# Reading a minibinder's interface with the ARID1B ARID domain

The target is the ARID domain of human AT-rich interactive domain-containing protein 1B.

Target sequence: EPERKLWVDRYLTFMEERGSPVSSLPAVGKKPLDLFRLYVCVKEIGGLAQVNKNKKWRELATNLNVGTSSSAASSLKKQYIQYLFAFECKIE

Starting binder sequence: SRLEKVEDKIEATRELIREFRAELAEAEREEEAAGEEGSEAARLRRLIAINREVLRELLARKAALQN

Modelled complex:
């Protein structure tokens, strides 16, 4: 888990520096959302723009165990934009 | 190319800001009609502010790549 631990430390530091500390656990509905896994999956596809272009949000929601519906996919996209897109732009 | 990647992110960021502004207008109408305080509008305003900062940083990066 060293890769996850390093990533989480870097990510939380980034969010604090931007004045947006993470104060609650992210979720889709009642299902917890693994931000590290979400970030890695989106990065493997090529970032937010490529996930949108290839319409992969529903597949990601299923793979991340947060739901199989279009509603879950839309919620997952919103969570990525809220928590991770600025980090994507800074790092990549 | 590095420039193309930055330009893709700029376009995506501008699209997000447009979408958040539309959602903000809808949230403000709904919250005014319901007489509730605007927690959704406040969330959207923060998202717009964050992405405007992201956009400024990306535009600066693009300018640096063109020198």
């Amino acid at each position: 888990e060293p890769e996850r631990k390093l990533w989480v430390d870097r990510y939380l530091t980034f969010m604090e520096e931007r004045g947006s500390p993470v104060s609650s656990l992210p979720a889709v509905g009642k299902k917890p959302l693994d931000l590290f896994r979400l970030y890695v999956c989106v990065k493997e596809i090529g970032g937010l723009a490529q996930v949108n272009k290839n319409k992969k949000w529903r597949e990601l929601a299923t793979n991340l165990n947060v739901g199989t519906s279009s509603s879950a996919a839309s919620s997952l996209k919103k969570q990525y934009i809220q928590y991770l897109f600025a980090f994507e732009c800074k790092i990549e | 190319s590095r420039l193309e990647k930055v330009e893709d992110k700029i376009e995506a960021t501008r699209e997000l800001i447009r979408e958040f502004r539309a959602e903000l207008a809808e949230a403000e109408r709904e919250e005014e009609a319901a007489g509730e305080e605007g927690s959704e509008a406040a969330r959207l305003r923060r998202l717009i502010a964050i992405n405007r900062e992201v956009l400024r940083e990306l535009l600066a990066r693009k300018a640096a790549l063109q020198n």

Every structure and outcome here is a computed prediction, and none is a measurement.

## The faces of the binder's helices

What happens when the binder's first helix takes Leu16→Tyr/Phe20→Val, moving an aromatic ring by one turn? The pair is predicted to be damaging relative to the start, which remains the running best. Neither design settles into a reliable position on the target, so contacts cannot explain the difference.

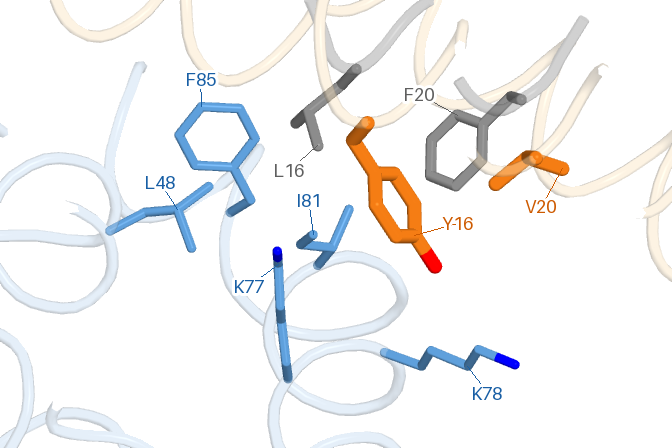
Leu16→Tyr/Phe20→Val, with old side chains in gray, new ones in orange, and target Leu48, Lys77, Lys78, Ile81 and Phe85 in blue. Dashes in these pictures mark polar contacts in a single prediction; some don't hold up in repeat predictions, and the text doesn't count them.

How does the binder fare with Lys9→Arg/Val54→Tyr, one substitution in each helix? This design is also predicted to be damaging. Position 9 stays long and positive, and position 54 gains a bulky ring, but the binder's placement remains too uncertain to suggest a cause.

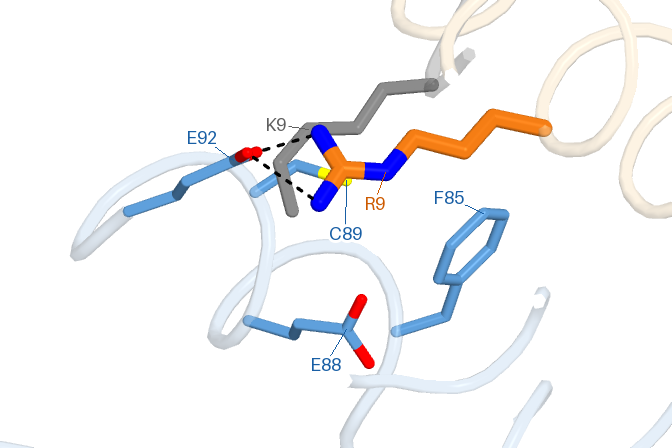
Lys9→Arg, shown with target Phe85, Glu88, Cys89 and Glu92.

What about Lys5→Arg/Lys9→Asn/Leu16→Phe, all in the first helix? Together they are predicted to be strongly advantageous, and this design becomes the running best. The binder now has a well-defined position. Its Phe16 nestles among target Leu48, Asn52, Lys77, Ile81 and Phe85, its Asn9 rests against target Phe85, and its Arg5 just reaches target Glu92. A flat, nonpolar ring plausibly suits a patch rich in hydrocarbon, including the stalk of a lysine, although this design cannot divide the credit among its substitutions.

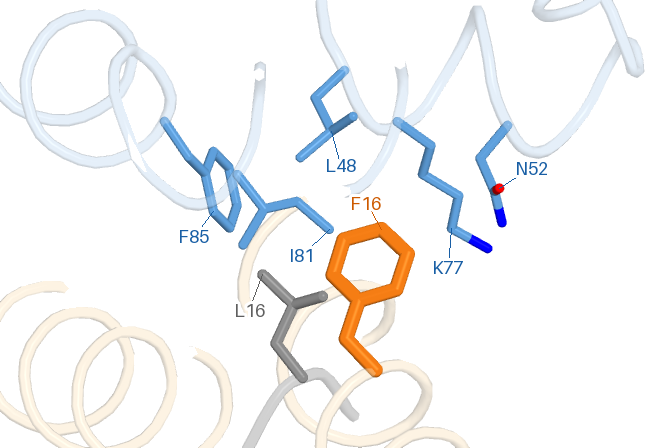
Leu16→Phe, shown with target Leu48, Asn52, Lys77, Ile81 and Phe85.

## Around target Ile81 and Phe85

What does Asn51→Tyr/Leu58→Ile do in the binder's second helix? It is predicted to be severely damaging. Where Asn51 only grazes target Ile81 and Phe85, Tyr51 lies against both and hydrogen-bonds to the backbone of target Ile81 and Ala86. Ile58 keeps the contact with target Cys89. Elsewhere, however, binder Phe16 loses target Asn52 and Lys77, and binder Ala12 loses target Ala49. The large tyrosine may shift the binder, buying local contacts at the first helix's expense.

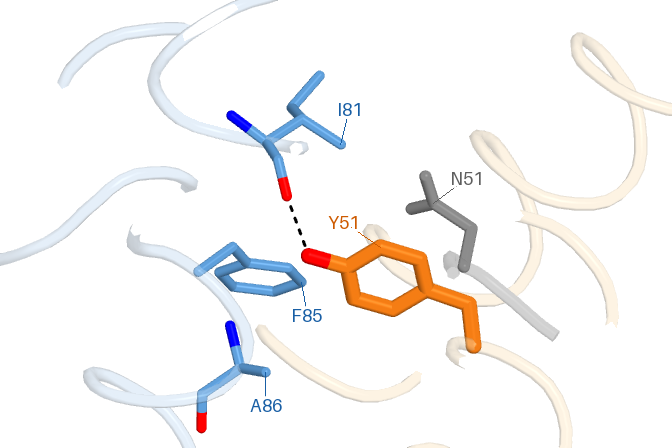
Asn51→Tyr, shown with target Ile81, Phe85 and Ala86.

How does the first helix respond to Asp8→Asn/Asn9→Lys/Phe20→Ile? The predicted effect is severely damaging, and the binder can no longer be placed reliably. In the running best, Asp8 skims target Ala49 and Gln50, Asn9 meets target Phe85, and Phe20 covers target Lys78 and Ile81. Restoring the starting lysine or removing the ring could each matter, and the lost charge at position 8 cannot be excluded.

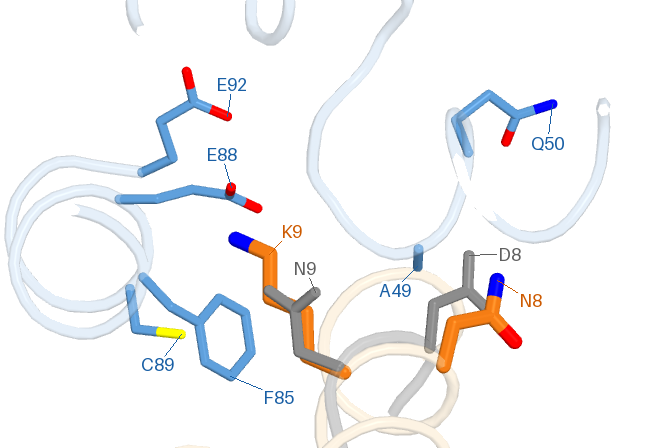
Asp8→Asn/Asn9→Lys, shown with target Ala49, Gln50, Phe85, Glu88, Cys89 and Glu92.

What follows from Val6→Ile/Phe16→Leu in the same helix? This pair is predicted to be severely damaging too. Position 6 makes no lasting contact with either side chain, which points toward position 16. Leucine there still reaches target Ile81 and Phe85 but gives up Leu48, Asn52 and Lys77, and the salt bridge from binder Glu19 to target Lys77 disappears. Leucine is hydrophobic, but it seems too small to span the patch that phenylalanine covers.

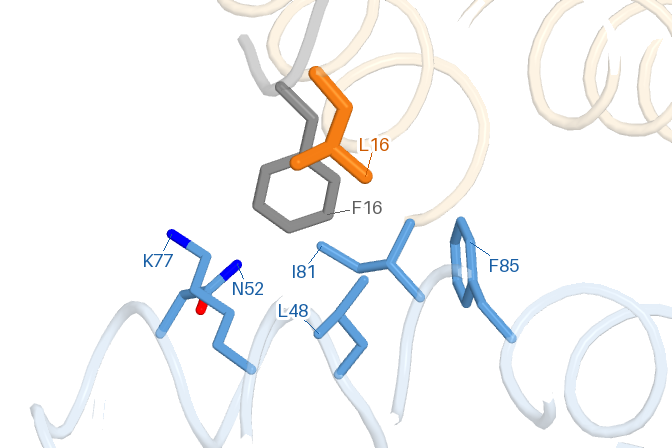
Phe16→Leu, shown with target Leu48, Asn52, Lys77, Ile81 and Phe85.

## The charged borders of the site

What if polar groups enter both binder helices through Phe20→His/Leu44→Asp? The design is predicted to be damaging. His20 only brushes target Lys78 and Ile81, where phenylalanine sits snugly, and position 44 stays at the fringe of that lysine. Target Lys78 also loses its salt bridge with binder Glu40 and ends up near the like charge of binder Arg43. Both poorer nonpolar packing and repulsion may contribute.

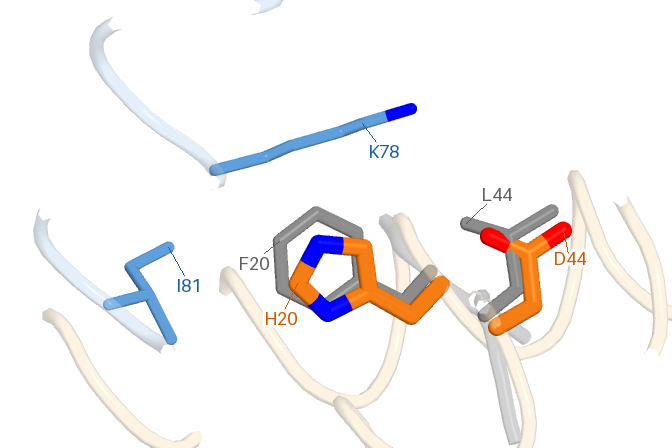
Phe20→His/Leu44→Asp, shown with target Lys78 and Ile81.

What comes of shortening a side chain in each helix with Glu19→Asp/Arg61→Gln? The result is predicted to be slightly damaging. Asp19 keeps the negative charge but, one carbon shorter, loses the salt bridge to target Lys77. Gln61 scarcely reaches target Cys89, whose backbone accepts a hydrogen bond from arginine. Reach appears useful at these polar positions, though the combined cost is small.

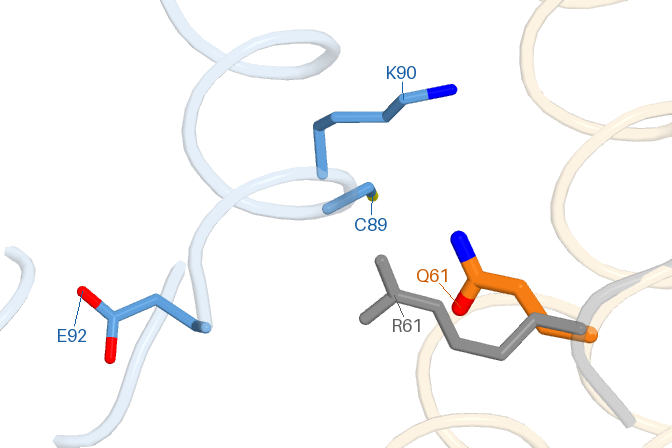
Arg61→Gln, shown with target Cys89, Lys90 and Glu92.

Where does Asn9→Ile/Glu19→Trp/Glu57→Gln, spread over both helices, lead? The combination is predicted to be severely damaging and leaves no dependable binding arrangement. It removes the charges that pair binder Glu19 with target Lys77 and binder Glu57 with target Arg18, and replaces the small amide beside target Phe85 with a branched hydrocarbon. Since the previous design loses the Lys77 bridge at little cost, that loss alone is probably not the explanation.

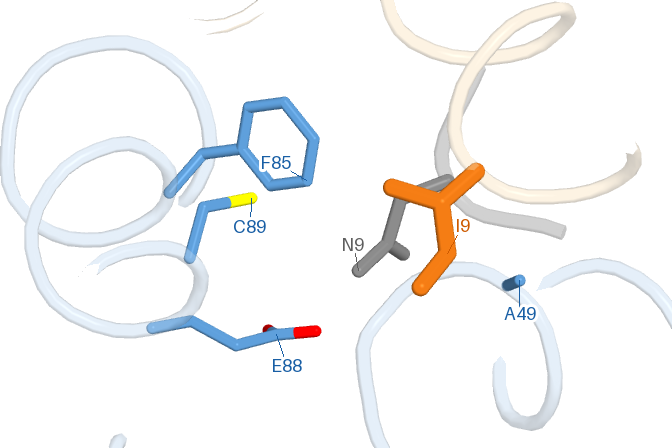
Asn9→Ile, shown with target Ala49, Phe85, Glu88 and Cys89.

## Near target Ala49 and Lys78

How does the binder take Ala12→Val/Arg43→Met, in its first and second helices respectively? The pair is predicted to be advantageous, and both substitutions join the running best. Val12 keeps alanine's contact with target Ala49 and extends to Asn52. Met43 touches target Lys78 more lightly than arginine does, but it removes a positive charge from that lysine's neighborhood. Either effect could account for the gain, which comes even though binder Asn9 and Phe16 lose contact with target Phe85.

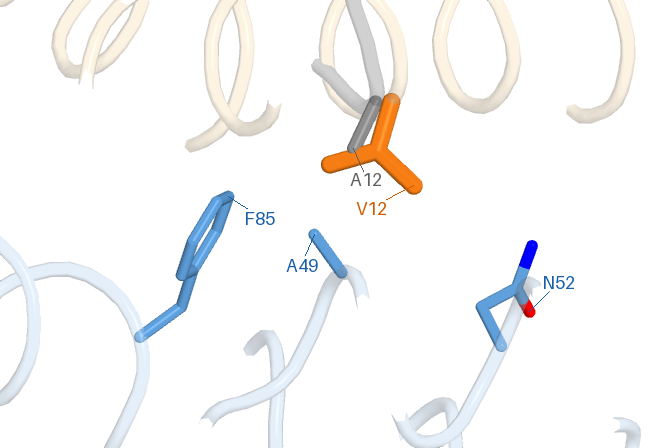
Ala12→Val, shown with target Ala49, Asn52 and Phe85.

## Along the target helix from Ile81 to Cys89

What is the effect of Asn51→Leu/Val54→Ile in the second helix? It is predicted to be advantageous, and this design takes over as the running best. Leu51 turns a glancing contact with target Ile81 and Phe85 into close packing, while Ile54 meets target Phe85 and Ala86 as valine does. Binder Asn9 regains target Phe85, although binder Glu53 loses its salt bridge to target Arg18. Set beside the earlier Tyr51 design, this suggests that the nonpolar surface here suits medium-sized aliphatic side chains, though neither substitution is tested alone.

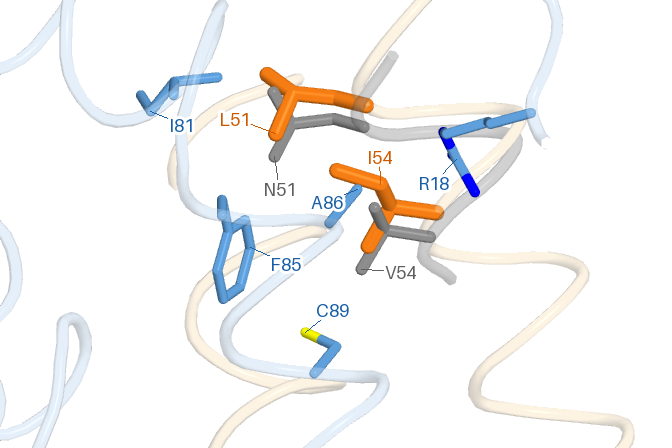
Asn51→Leu/Val54→Ile, shown with target Arg18, Ile81, Phe85, Ala86 and Cys89.

What happens with Arg5→Ser/Leu58→Phe, toward the two ends of the binder chain? The change is predicted to be damaging. Ser5 loses arginine's faint contact with target Glu92, while Phe58 keeps target Cys89 and adds Ile91. Meanwhile, target Arg18 trades binder Glu57 for Glu53, binder Arg61 loses its hydrogen bond to the target's Glu92 backbone, and binder Asn9 leaves target Phe85. The larger ring may reach new surface by unsettling its neighbors.

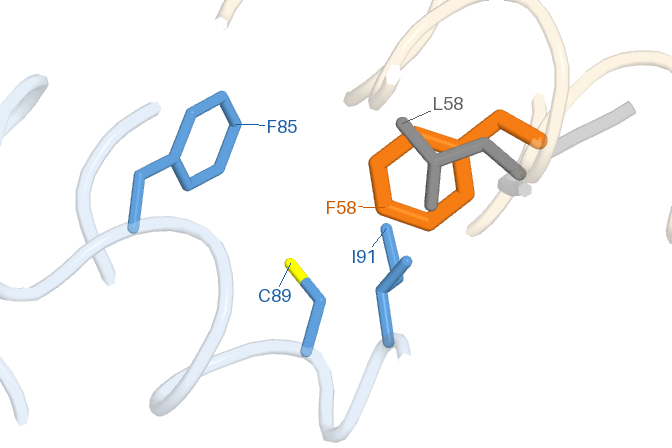
Leu58→Phe, shown with target Phe85, Cys89 and Ile91.

How does Ile50→Tyr/Glu57→Gln play out in the second helix? It is predicted to be tolerated, with essentially no change, so the running best stands. Tyr50 stays against target Gln82 and adds a hydrogen bond to its backbone, and Gln57 holds target Arg18 by a hydrogen bond in place of a salt bridge. Binder Leu47, Leu51 and Ile54 each lose some packing, which may offset the new polar contacts.

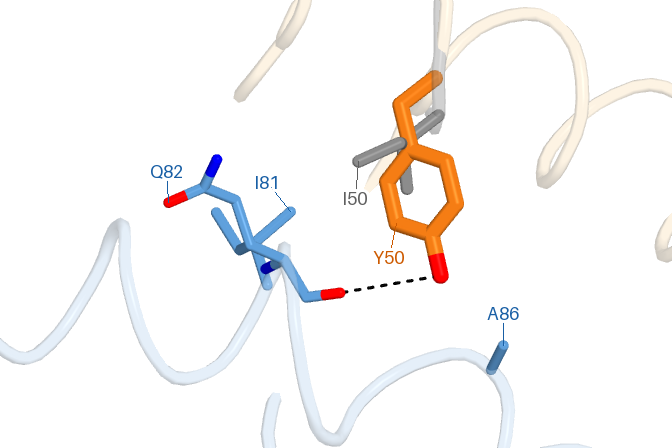
Ile50→Tyr, shown with target Ile81, Gln82 and Ala86.

## The end of the target chain

What does the second helix make of Ala41→Ser/Arg61→Lys? The pair is predicted to be tolerated, making little difference, and is not carried forward. Neither side chain at position 41 engages the target consistently. Lys61 reproduces arginine's hydrogen bonds to the backbone of target Cys89 and Glu92, suggesting that either long, positive donor can serve.

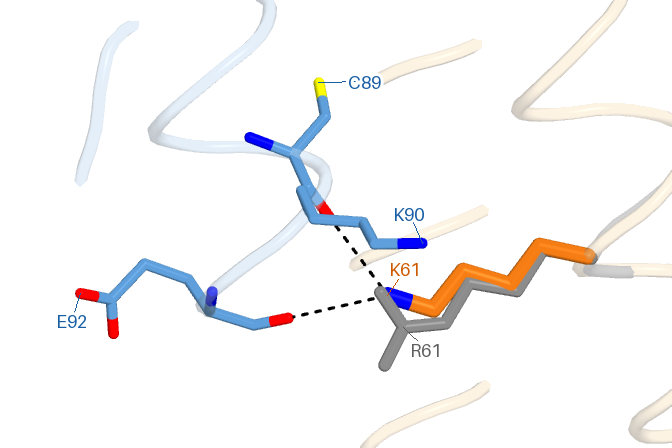
Arg61→Lys, shown with target Cys89, Lys90 and Glu92.

And when the accompanying substitution is in the first helix, as in Glu15→Asp/Arg61→Lys? This design is likewise predicted to be tolerated, about level with the running best, which stays in place. Lys61 makes the same backbone hydrogen bonds. The shorter Asp15 gives up a marginal contact with target Asn52 that apparently contributes little.

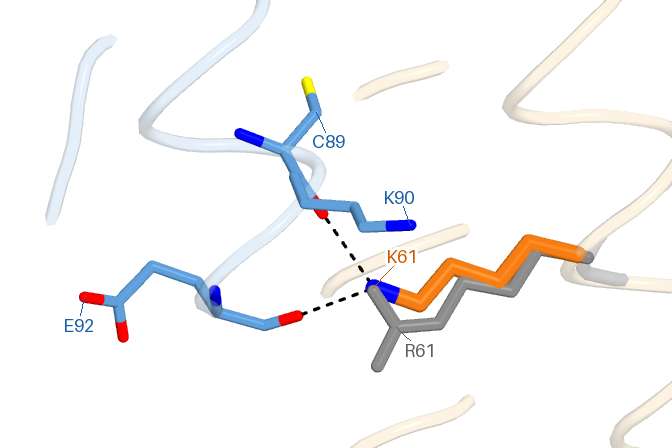
Arg61→Lys in this design, with target Cys89, Lys90 and Glu92.

## The center of the interface

What results when the two helices trade side chains through Phe16→Ile/Ile54→Phe? The exchange is predicted to be damaging and is not kept. Ile16 retains target Leu48 and Ile81 but loses Asn52 and Lys77. Phe54 keeps target Phe85 and Ala86 and adds Arg18, yet binder Leu47 loses target Ile81 and Gln82, and binder Ile50 also leaves Gln82. A ring at position 54 seems unable to replace one at position 16, and it may disturb the second helix's fit.

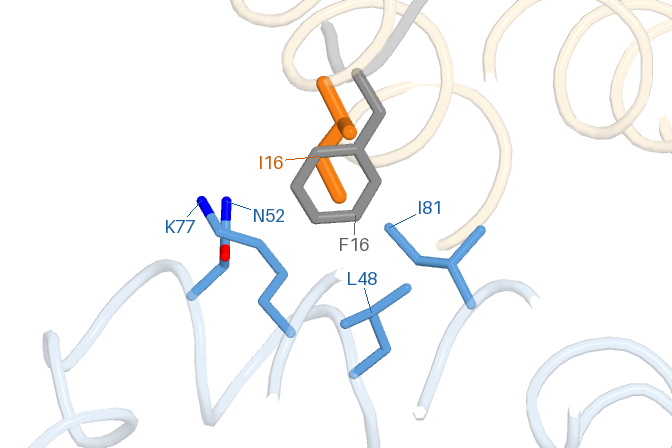
Phe16→Ile, shown with target Leu48, Asn52, Lys77 and Ile81.

## The interface as a whole

The best design overall carries Lys5→Arg/Lys9→Asn/Ala12→Val/Leu16→Phe/Arg43→Met/Asn51→Leu/Val54→Ile. Relative to the start, this set is predicted to be strongly advantageous, and its interface is modelled with confidence.

Final binder sequence: SRLERVEDNIEVTREFIREFRAELAEAEREEEAAGEEGSEAAMLRRLIAILREILRELLARKAALQN

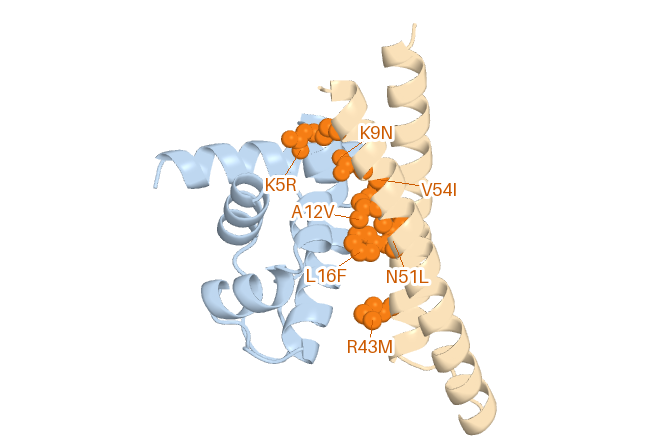
The final complex, with the target in pale blue, the binder in pale orange, and side chains that differ from the start as orange spheres.

The predictions favor a binder that surrounds target Ile81 and Phe85 with nonpolar side chains of well-matched size. On the first helix, that means phenylalanine at position 16, spanning target Leu48, Asn52, Lys77 and Ile81, and another at position 20, over target Lys78 and Ile81. Binder Val12 and Asn9 accompany them. On the second helix, the favored surface is aliphatic: binder Met43, Leu47, Ile50, Leu51, Ile54 and Leu58 follow the target helix from Lys78 to Cys89.

Around this core, the favored design has long, charged side chains. Binder Glu19, Glu23 and Glu57 pair with target Lys77, Lys78 and Arg18 respectively, although glutamine at 57 is tolerated alongside Tyr50. Arginine or lysine at position 61 reaches the target backbone at Cys89 and Glu92.

The predictions disfavor designs that replace either phenylalanine, put aromatic rings at positions 51, 54 or 58, or carry lysine, arginine or isoleucine at position 9. They mildly disfavor shortening positions 19 and 61 together. Because every design changes several residues at once, each preference for a single position remains an inference.